Side-chain swaps in an antibody against CbuK_0265

The target is the UPF0102 protein CbuK_0265 from Coxiella burnetii: MFSLTQKIGFNAEKTACRYLQKQGLSFITKNFRYKQGEIDLIMSDQSILVFIEVRYRRFSDFIHPVATVTPLKQRRLIKTELHYLQKHRLLDKISCRFDIVGITADRQITWIKNAIEVEY

The starting antibody Fv is: VH: QVQLQQSGPRLVRPSQTLSLTCAISGDSVSSTDYSWSWIRQSPSRGLEWLGRTYYDGEWENEYAVSVKSRITVNPDTSRNQFTLQLNSVTPEDTALYYCARAPNDLSPFLFAYWGQGTLVTVSS VL: QSALTQPASVSGSPGQSITISCTGTSSDVGNYLLRTWYQQHPDKAPKVLLYYLSVRASGVSSRFSGSKSGNTASLTISGLQAEDQADYHCSSVNSNNQAVFGGGTKLTVL

Predicted starting complex, target first:
Amino acid sequence: MFSLTQKIGFNAEKTACRYLQKQGLSFITKNFRYKQGEIDLIMSDQSILVFIEVRYRRFSDFIHPVATVTPLKQRRLIKTELHYLQKHRLLDKISCRFDIVGITADRQITWIKNAIEVEY
Amino acid sequence: QVQLQQSGPRLVRPSQTLSLTCAISGDSVSSTDYSWSWIRQSPSRGLEWLGRTYYDGEWENEYAVSVKSRITVNPDTSRNQFTLQLNSVTPEDTALYYCARAPNDLSPFLFAYWGQGTLVTVSS
Amino acid sequence: QSALTQPASVSGSPGQSITISCTGTSSDVGNYLLRTWYQQHPDKAPKVLLYYLSVRASGVSSRFSGSKSGNTASLTISGLQAEDQADYHCSSVNSNNQAVFGGGTKLTVL
């Protein structure tokens, strides 16, 4: 499904990226795809490679952003992350983590570090 | 198997436009996996990234702040090449110019493949 | 904005180990992961040695290694050989998300 927010001039991924850059992270790439999985942002935080899923919600409804990532989506994200590390010969050579950034229509941002546990 | 072959004039007069071409073989300039950069090298300034073009569903350009007002980098998909145009050159633009390819998904500034280099002299 | 600082030259004898430093400020190039090292022989284009601070590019000898301490990244060349005589460049990404290079280091093998 295409992101309707991109067509109306609001882009949750761009908002998340700018927020994280202000927090000291550096941009690497966006929309990295492998098979049926896609990682919204890949950035660096000091010596740590950070994979990021951006979740947009129209309303603040007290649901933690991690709860909005289904088990199927989580498996796809983990597989896509592992493919990235293998493709670039980074597996077991650098520290990494997987974060979730939730954004509401009133532009409140919730950043959850290490939100998705990756087992290898 | 990727090769970058540069062409263009080696002498340019002050105030004119420096134009260089980088022809690509073994890959496509429209590949979403890569970005295509121009980098120059001089004794006084060392290596200096100038700008890039890349395709990620639409064509994007990024230019170094120091030259942003004078530079254009354009893809040419029909000839599988990309070009540098640097307007209003001065003798300080004298340098060895390189084109280079970097992976979009690892580091857009990890320059693993380079053209052969073109020494451009800006002199009257 | 500060650039990456490298020593202008270093020297060593065959068989020795040498280290080349690359120091940036925390305000501009404090993200260490994106540090890249290049080797450049005379009349040749630069060649990637290490990326992501310490990961060797394909085909690069294990004599080349990378590390960090504070704001300084280091390239170490062990078992120095005559063919290692070259210019060495470090690069990173600045706060404007643009590539920056150090001034380069000329390595002389004595």

In the starting model, CDR-H3 meets target Thr29 and Phe32 on a strand, along with Tyr84, Lys87 and His88 on a helix. VL covers the target's hydrophobic Ile28, Leu49, Leu90 and Ile94, plus a polar stretch from Ser44 to Ser47. Numbering is sequential along each chain, and antibody residues carry a VH or VL label. All structures here are computed rather than measured, so every binding effect is a prediction. Each trial is compared with the parent sequence, the best design up to that point.

Trial 1. If the binder takes on VL Y32L, its engagement with the target will likely be enhanced. The tyrosine only grazes target Gln46, whereas the leucine makes a backbone-to-backbone hydrogen bond with it, and VL Lys68 settles against target Ser47. The smaller side chain may let CDR-L1 sit more snugly. The swap is kept.

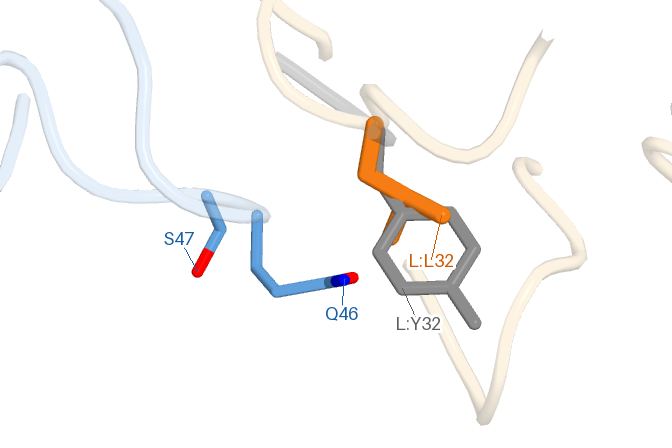
VL Y32L beside target Gln46 and Ser47, with the old side chain gray, the new one orange and target residues blue. Throughout, dashed lines are the polar contacts of just the one model drawn; the description keeps to bonds found in a majority of the models.

Trial 2. If VL G30R + VL L34S is introduced, the predicted verdict is severe impairment. In the parent sequence, VL Gly30 skims target Gln46 and VL Leu34 rests on target Ile28. The variant cannot be placed reliably. Lost hydrophobic cover or a bulky arginine in place of glycine could be responsible.

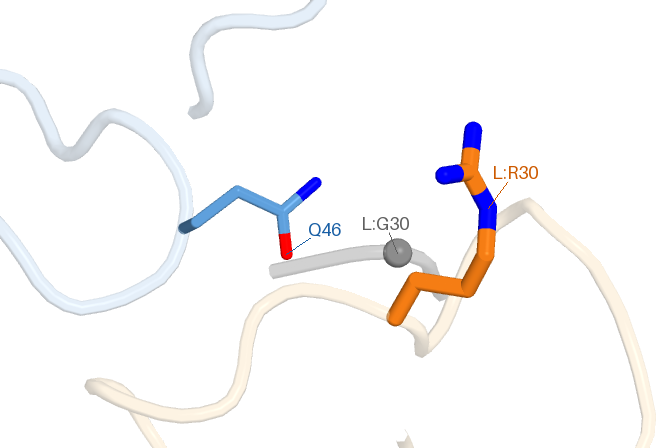
VL G30R beside target Gln46.

Trial 3. Modeled engagement by the VH D105L + VL N97R variant wanes sharply. VH Asp105 normally lies against target Phe32, forms a salt bridge with Lys87 and hydrogen-bonds to His88, while VL Asn97 hardly reaches target Phe27. No dependable complex emerges. Leucine cannot supply those polar side-chain bonds, making it the likelier culprit, though the arginine may contribute.

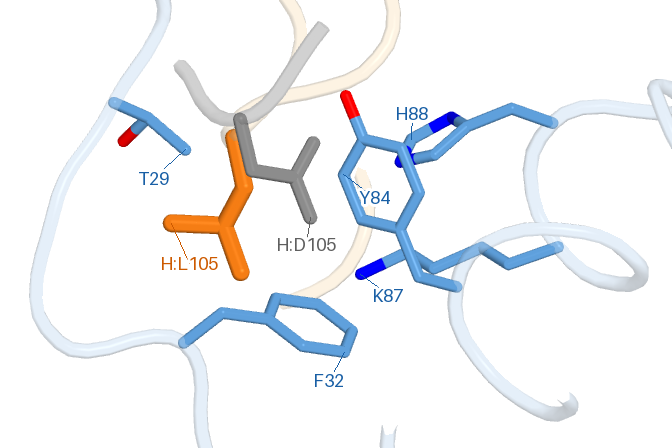
VH D105L among target Phe32, Tyr84, Lys87 and His88.

Trial 4. With VL Y51A + VL L53I, engagement will likely be greatly impaired. Framework residue VL Tyr51 hydrogen-bonds to the backbone of target His88, and VL Leu53 brushes target Ser47. The variant's binding position is uncertain, but alanine lacks both the reach and the hydroxyl of tyrosine, which may explain part of the loss.

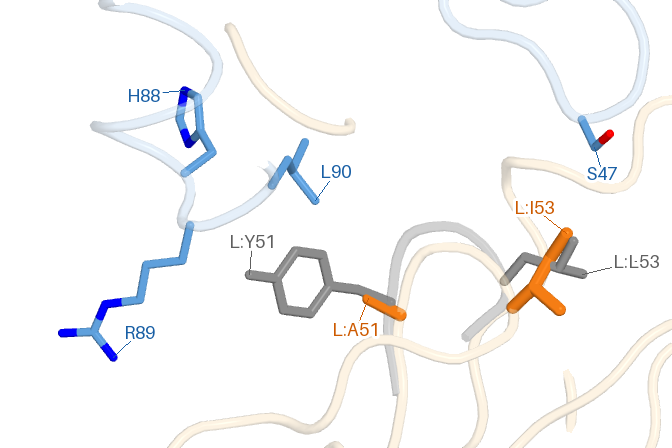
VL Y51A + VL L53I near target Ser47, His88 and Leu90.

Trial 5. For VH D105L + VL S95Y, the computed verdict is severe impairment. VL Ser95 has no lasting target contact to lose, and the model again finds no convincing arrangement. Two failures sharing VH D105L strengthen the case for the aspartate, although neither isolates it.

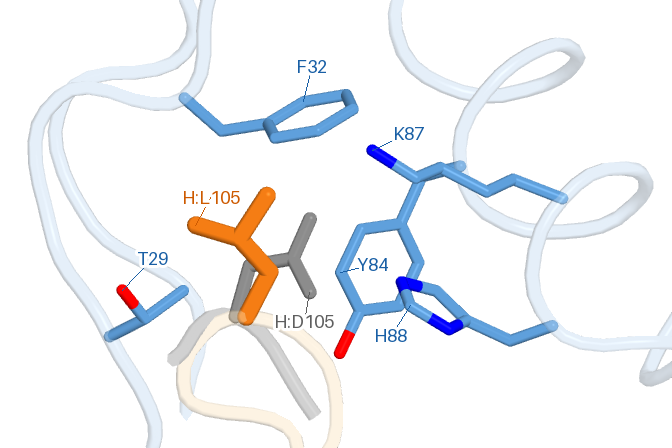
VH D105L with target Thr29, Phe32, Lys87 and His88.

Trial 6. Predicted engagement by the VH A112D + VL N97Q variant intensifies. One methylene longer than asparagine, VL Gln97 reaches target Gln21 and Ser26 and hydrogen-bonds to the backbone of Phe27. Elsewhere, VH Asp56 gains a salt bridge with target Lys30. VH position 112 makes no steady contact before or after, but could act indirectly. Both swaps carry forward.

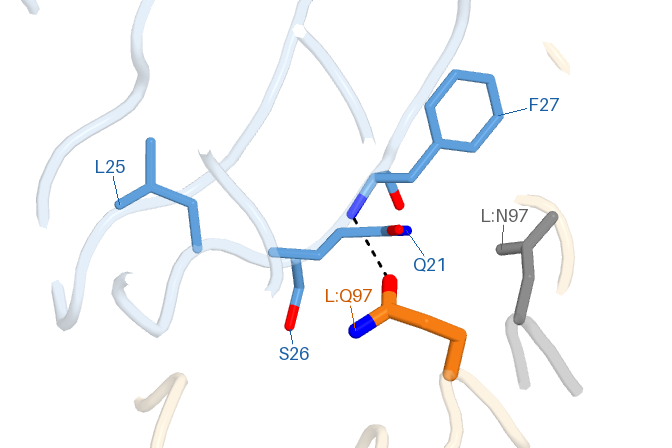
VL N97Q beside target Gln21, Leu25, Ser26 and Phe27.

Trial 7. If the binder takes on VH S107I + VL Y51T, engagement will likely be much weaker. Threonine drops the tyrosine's bond to the backbone of target His88, and isoleucine, like serine, only grazes target Ile28. The salt bridge to target Lys30 also disappears. New contacts elsewhere apparently fail to compensate.

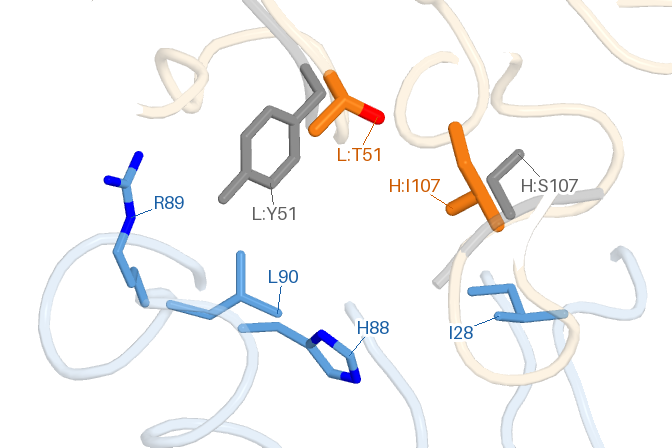
VH S107I + VL Y51T near target Ile28, His88 and Leu90.

Trial 8. If VH D56Y + VH L106S is introduced, the expected verdict is a large impairment. VH Tyr56 trades the salt bridge with target Lys30 for packing and a hydrogen bond to its backbone. VH Ser106 still meets target His88, but offers less nonpolar surface than leucine. Either change could be costly.

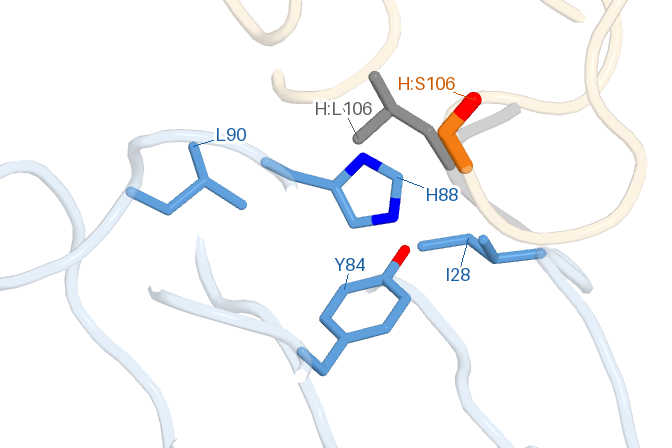
VH L106S among target Ile28, Tyr84, His88 and Leu90.

Trial 9. Computed engagement by the VL Y52V + VL R56K variant falls steeply. Valine keeps contact with target Leu90 and Ile94 but gives up Leu49 and the hydrogen bond to Tyr84. The lysine loses the arginine's backbone bond to target Arg89. A salt bridge to target Lys87 appears as the one to Lys30 goes. Tyrosine's ring and hydroxyl plausibly suit this mixed surface better.

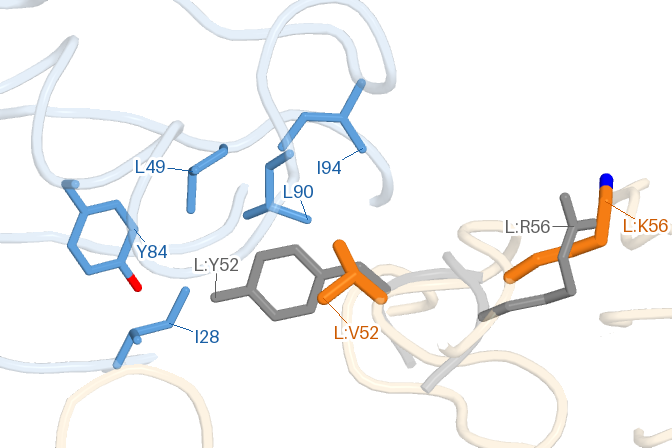
VL Y52V + VL R56K near target Leu49, Tyr84, Leu90 and Ile94.

Trial 10. With VL S58W, engagement will likely be impaired. Both serine and tryptophan merely brush target Arg89, so the large ring adds no useful packing. VL Asn31 also loses its packing against target Ser26, but the contacts offer little explanation.

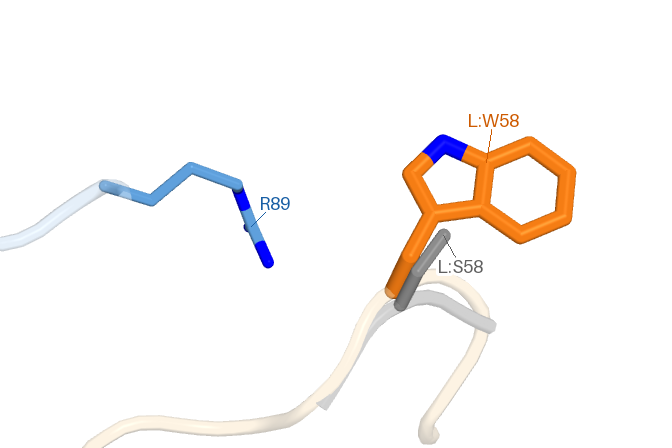
VL S58W beside target Arg89.

Trial 11. For VL V55Y + VL S58Y, the predicted verdict is severe impairment. Where valine rests on target Leu90 and Lys93, VL Tyr55 spans Arg89, Leu90 and Ile94 and adds hydrogen bonds to the target backbone. VL Tyr58 stays peripheral. Other VL contacts with target Ser26, Ser47 and Arg89 are lost, suggesting that the added bulk disturbs the wider fit.

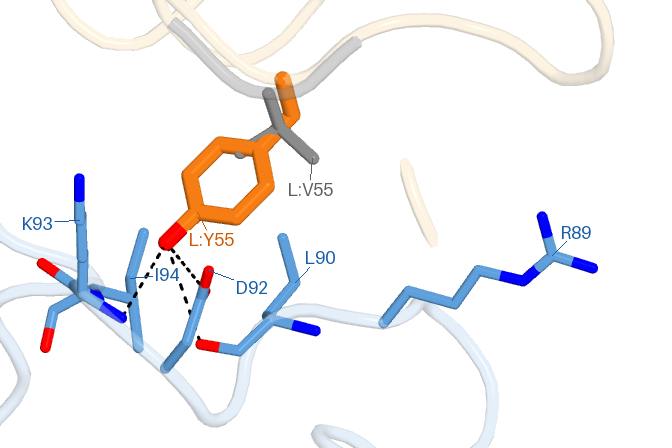
VL V55Y among target Arg89, Leu90, Lys93 and Ile94.

Trial 12. Modeled engagement by the VH S107G + VL S58E variant intensifies. These positions still only skim target Ile28 and Arg89, respectively. However, VH Asn104 gains a backbone bond to target Thr29 and VH Asp105 settles against His88, while other packing contacts come and go. Glycine may relax CDR-H3, and glutamate may complement the arginine's charge. Both join the parent sequence.

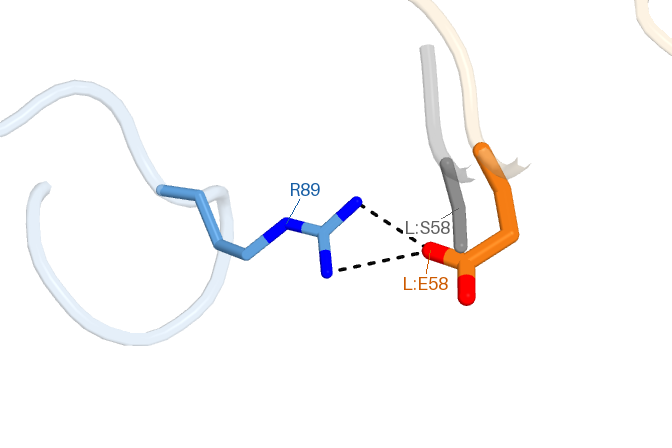
VL S58E beside target Arg89.

Trial 13. If the binder takes on VL L32P + VL L34Q, engagement will likely be roughly preserved. Proline, which has no backbone NH, replaces the hydrogen bond to target Gln46 with packing. Glutamine loosens leucine's contacts with target Ile28 and Ser44. New packing against target Arg89 and Leu90 may offset these and other losses. Neither swap is kept.

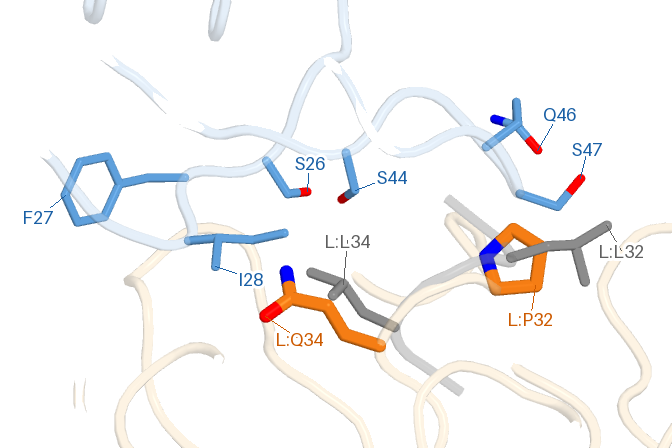
VL L32P + VL L34Q near target Ile28, Ser44 and Gln46.

Trial 14. If VH G107L is introduced, the computed verdict is a large impairment. Leucine gains no real hold on target Ile28, while the Lys30 salt bridge, one backbone bond to Gln46 and some packing against His88 vanish. Bulk here probably shifts CDR-H3, with effects across the interface.

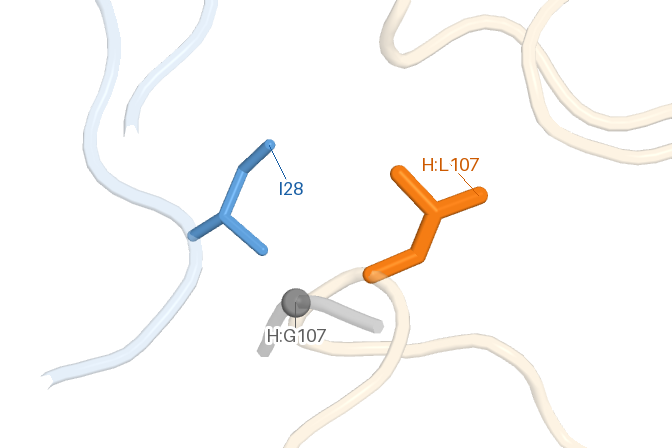
VH G107L beside target Ile28.

Trial 15. Predicted engagement by the VL G30I variant persists essentially unchanged. Like glycine, isoleucine only grazes target Gln46, though VL Asn31 regains packing against target Ser26. Glycine therefore seems dispensable, so added bulk alone is an unlikely explanation for trial 2. The parent sequence stands.

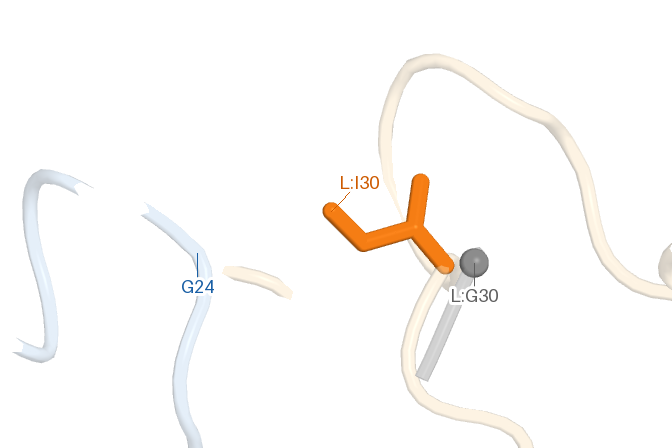
VL G30I beside target Gly24.

Trial 16. With VH L106F, engagement will likely be greatly impaired. Phenylalanine rests on target His88 as leucine does, but VH Asp105 loses its packing there, and VL Gln97 loses hydrogen bonds to target Gln21 and Leu25. The rigid ring may nudge the antibody out of position.

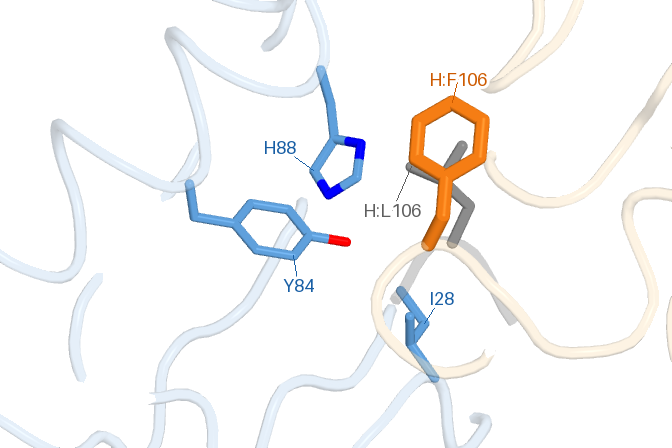
VH L106F among target Ile28, Tyr84 and His88.

The best design comes from trial 12 and is predicted to bind far better than the start. It carries VH S107G + VH A112D and VL Y32L + VL S58E + VL N97Q, and its interface is modeled with confidence.

Its sequence is: VH: QVQLQQSGPRLVRPSQTLSLTCAISGDSVSSTDYSWSWIRQSPSRGLEWLGRTYYDGEWENEYAVSVKSRITVNPDTSRNQFTLQLNSVTPEDTALYYCARAPNDLGPFLFDYWGQGTLVTVSS VL: QSALTQPASVSGSPGQSITISCTGTSSDVGNLLLRTWYQQHPDKAPKVLLYYLSVRAEGVSSRFSGSKSGNTASLTISGLQAEDQADYHCSSVNSNQQAVFGGGTKLTVL

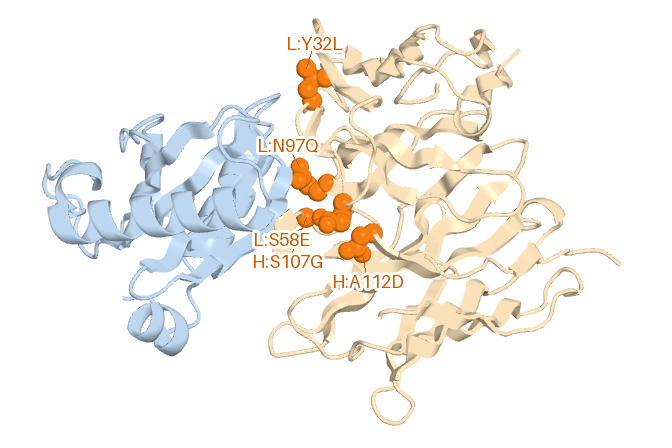
The final complex, with the target pale blue, the binder pale orange and side chains that differ from the start as orange spheres.

What does this target want from a binder? At its helix, the predictions favor an acidic VH Asp105 for target Lys87 and His88, with an aliphatic VH Leu106 alongside. They also favor tyrosines at VL 51 and 52, which hydrogen-bond to target His88 and Tyr84, respectively. VL Leu33, Tyr52 and a compact Val55 cover the hydrophobic patch.

Around that core, the favored design pairs VH Asp56 with target Lys30 and extends VL Gln97 toward target Gln21 and the nearby backbone. VL Asn31 hydrogen-bonds to target Ser26 and Ser44, and leucine is preferred to tyrosine at VL 32. Glycine suits VH 107, and glutamate fits at VL 58. Many of these preferences rest on paired swaps and remain tentative.

The clearest things to avoid are leucine at VH 107, phenylalanine at VH 106 and tryptophan at VL 58. Each adds bulk without gaining a contact of its own, and each is enough to weaken predicted binding.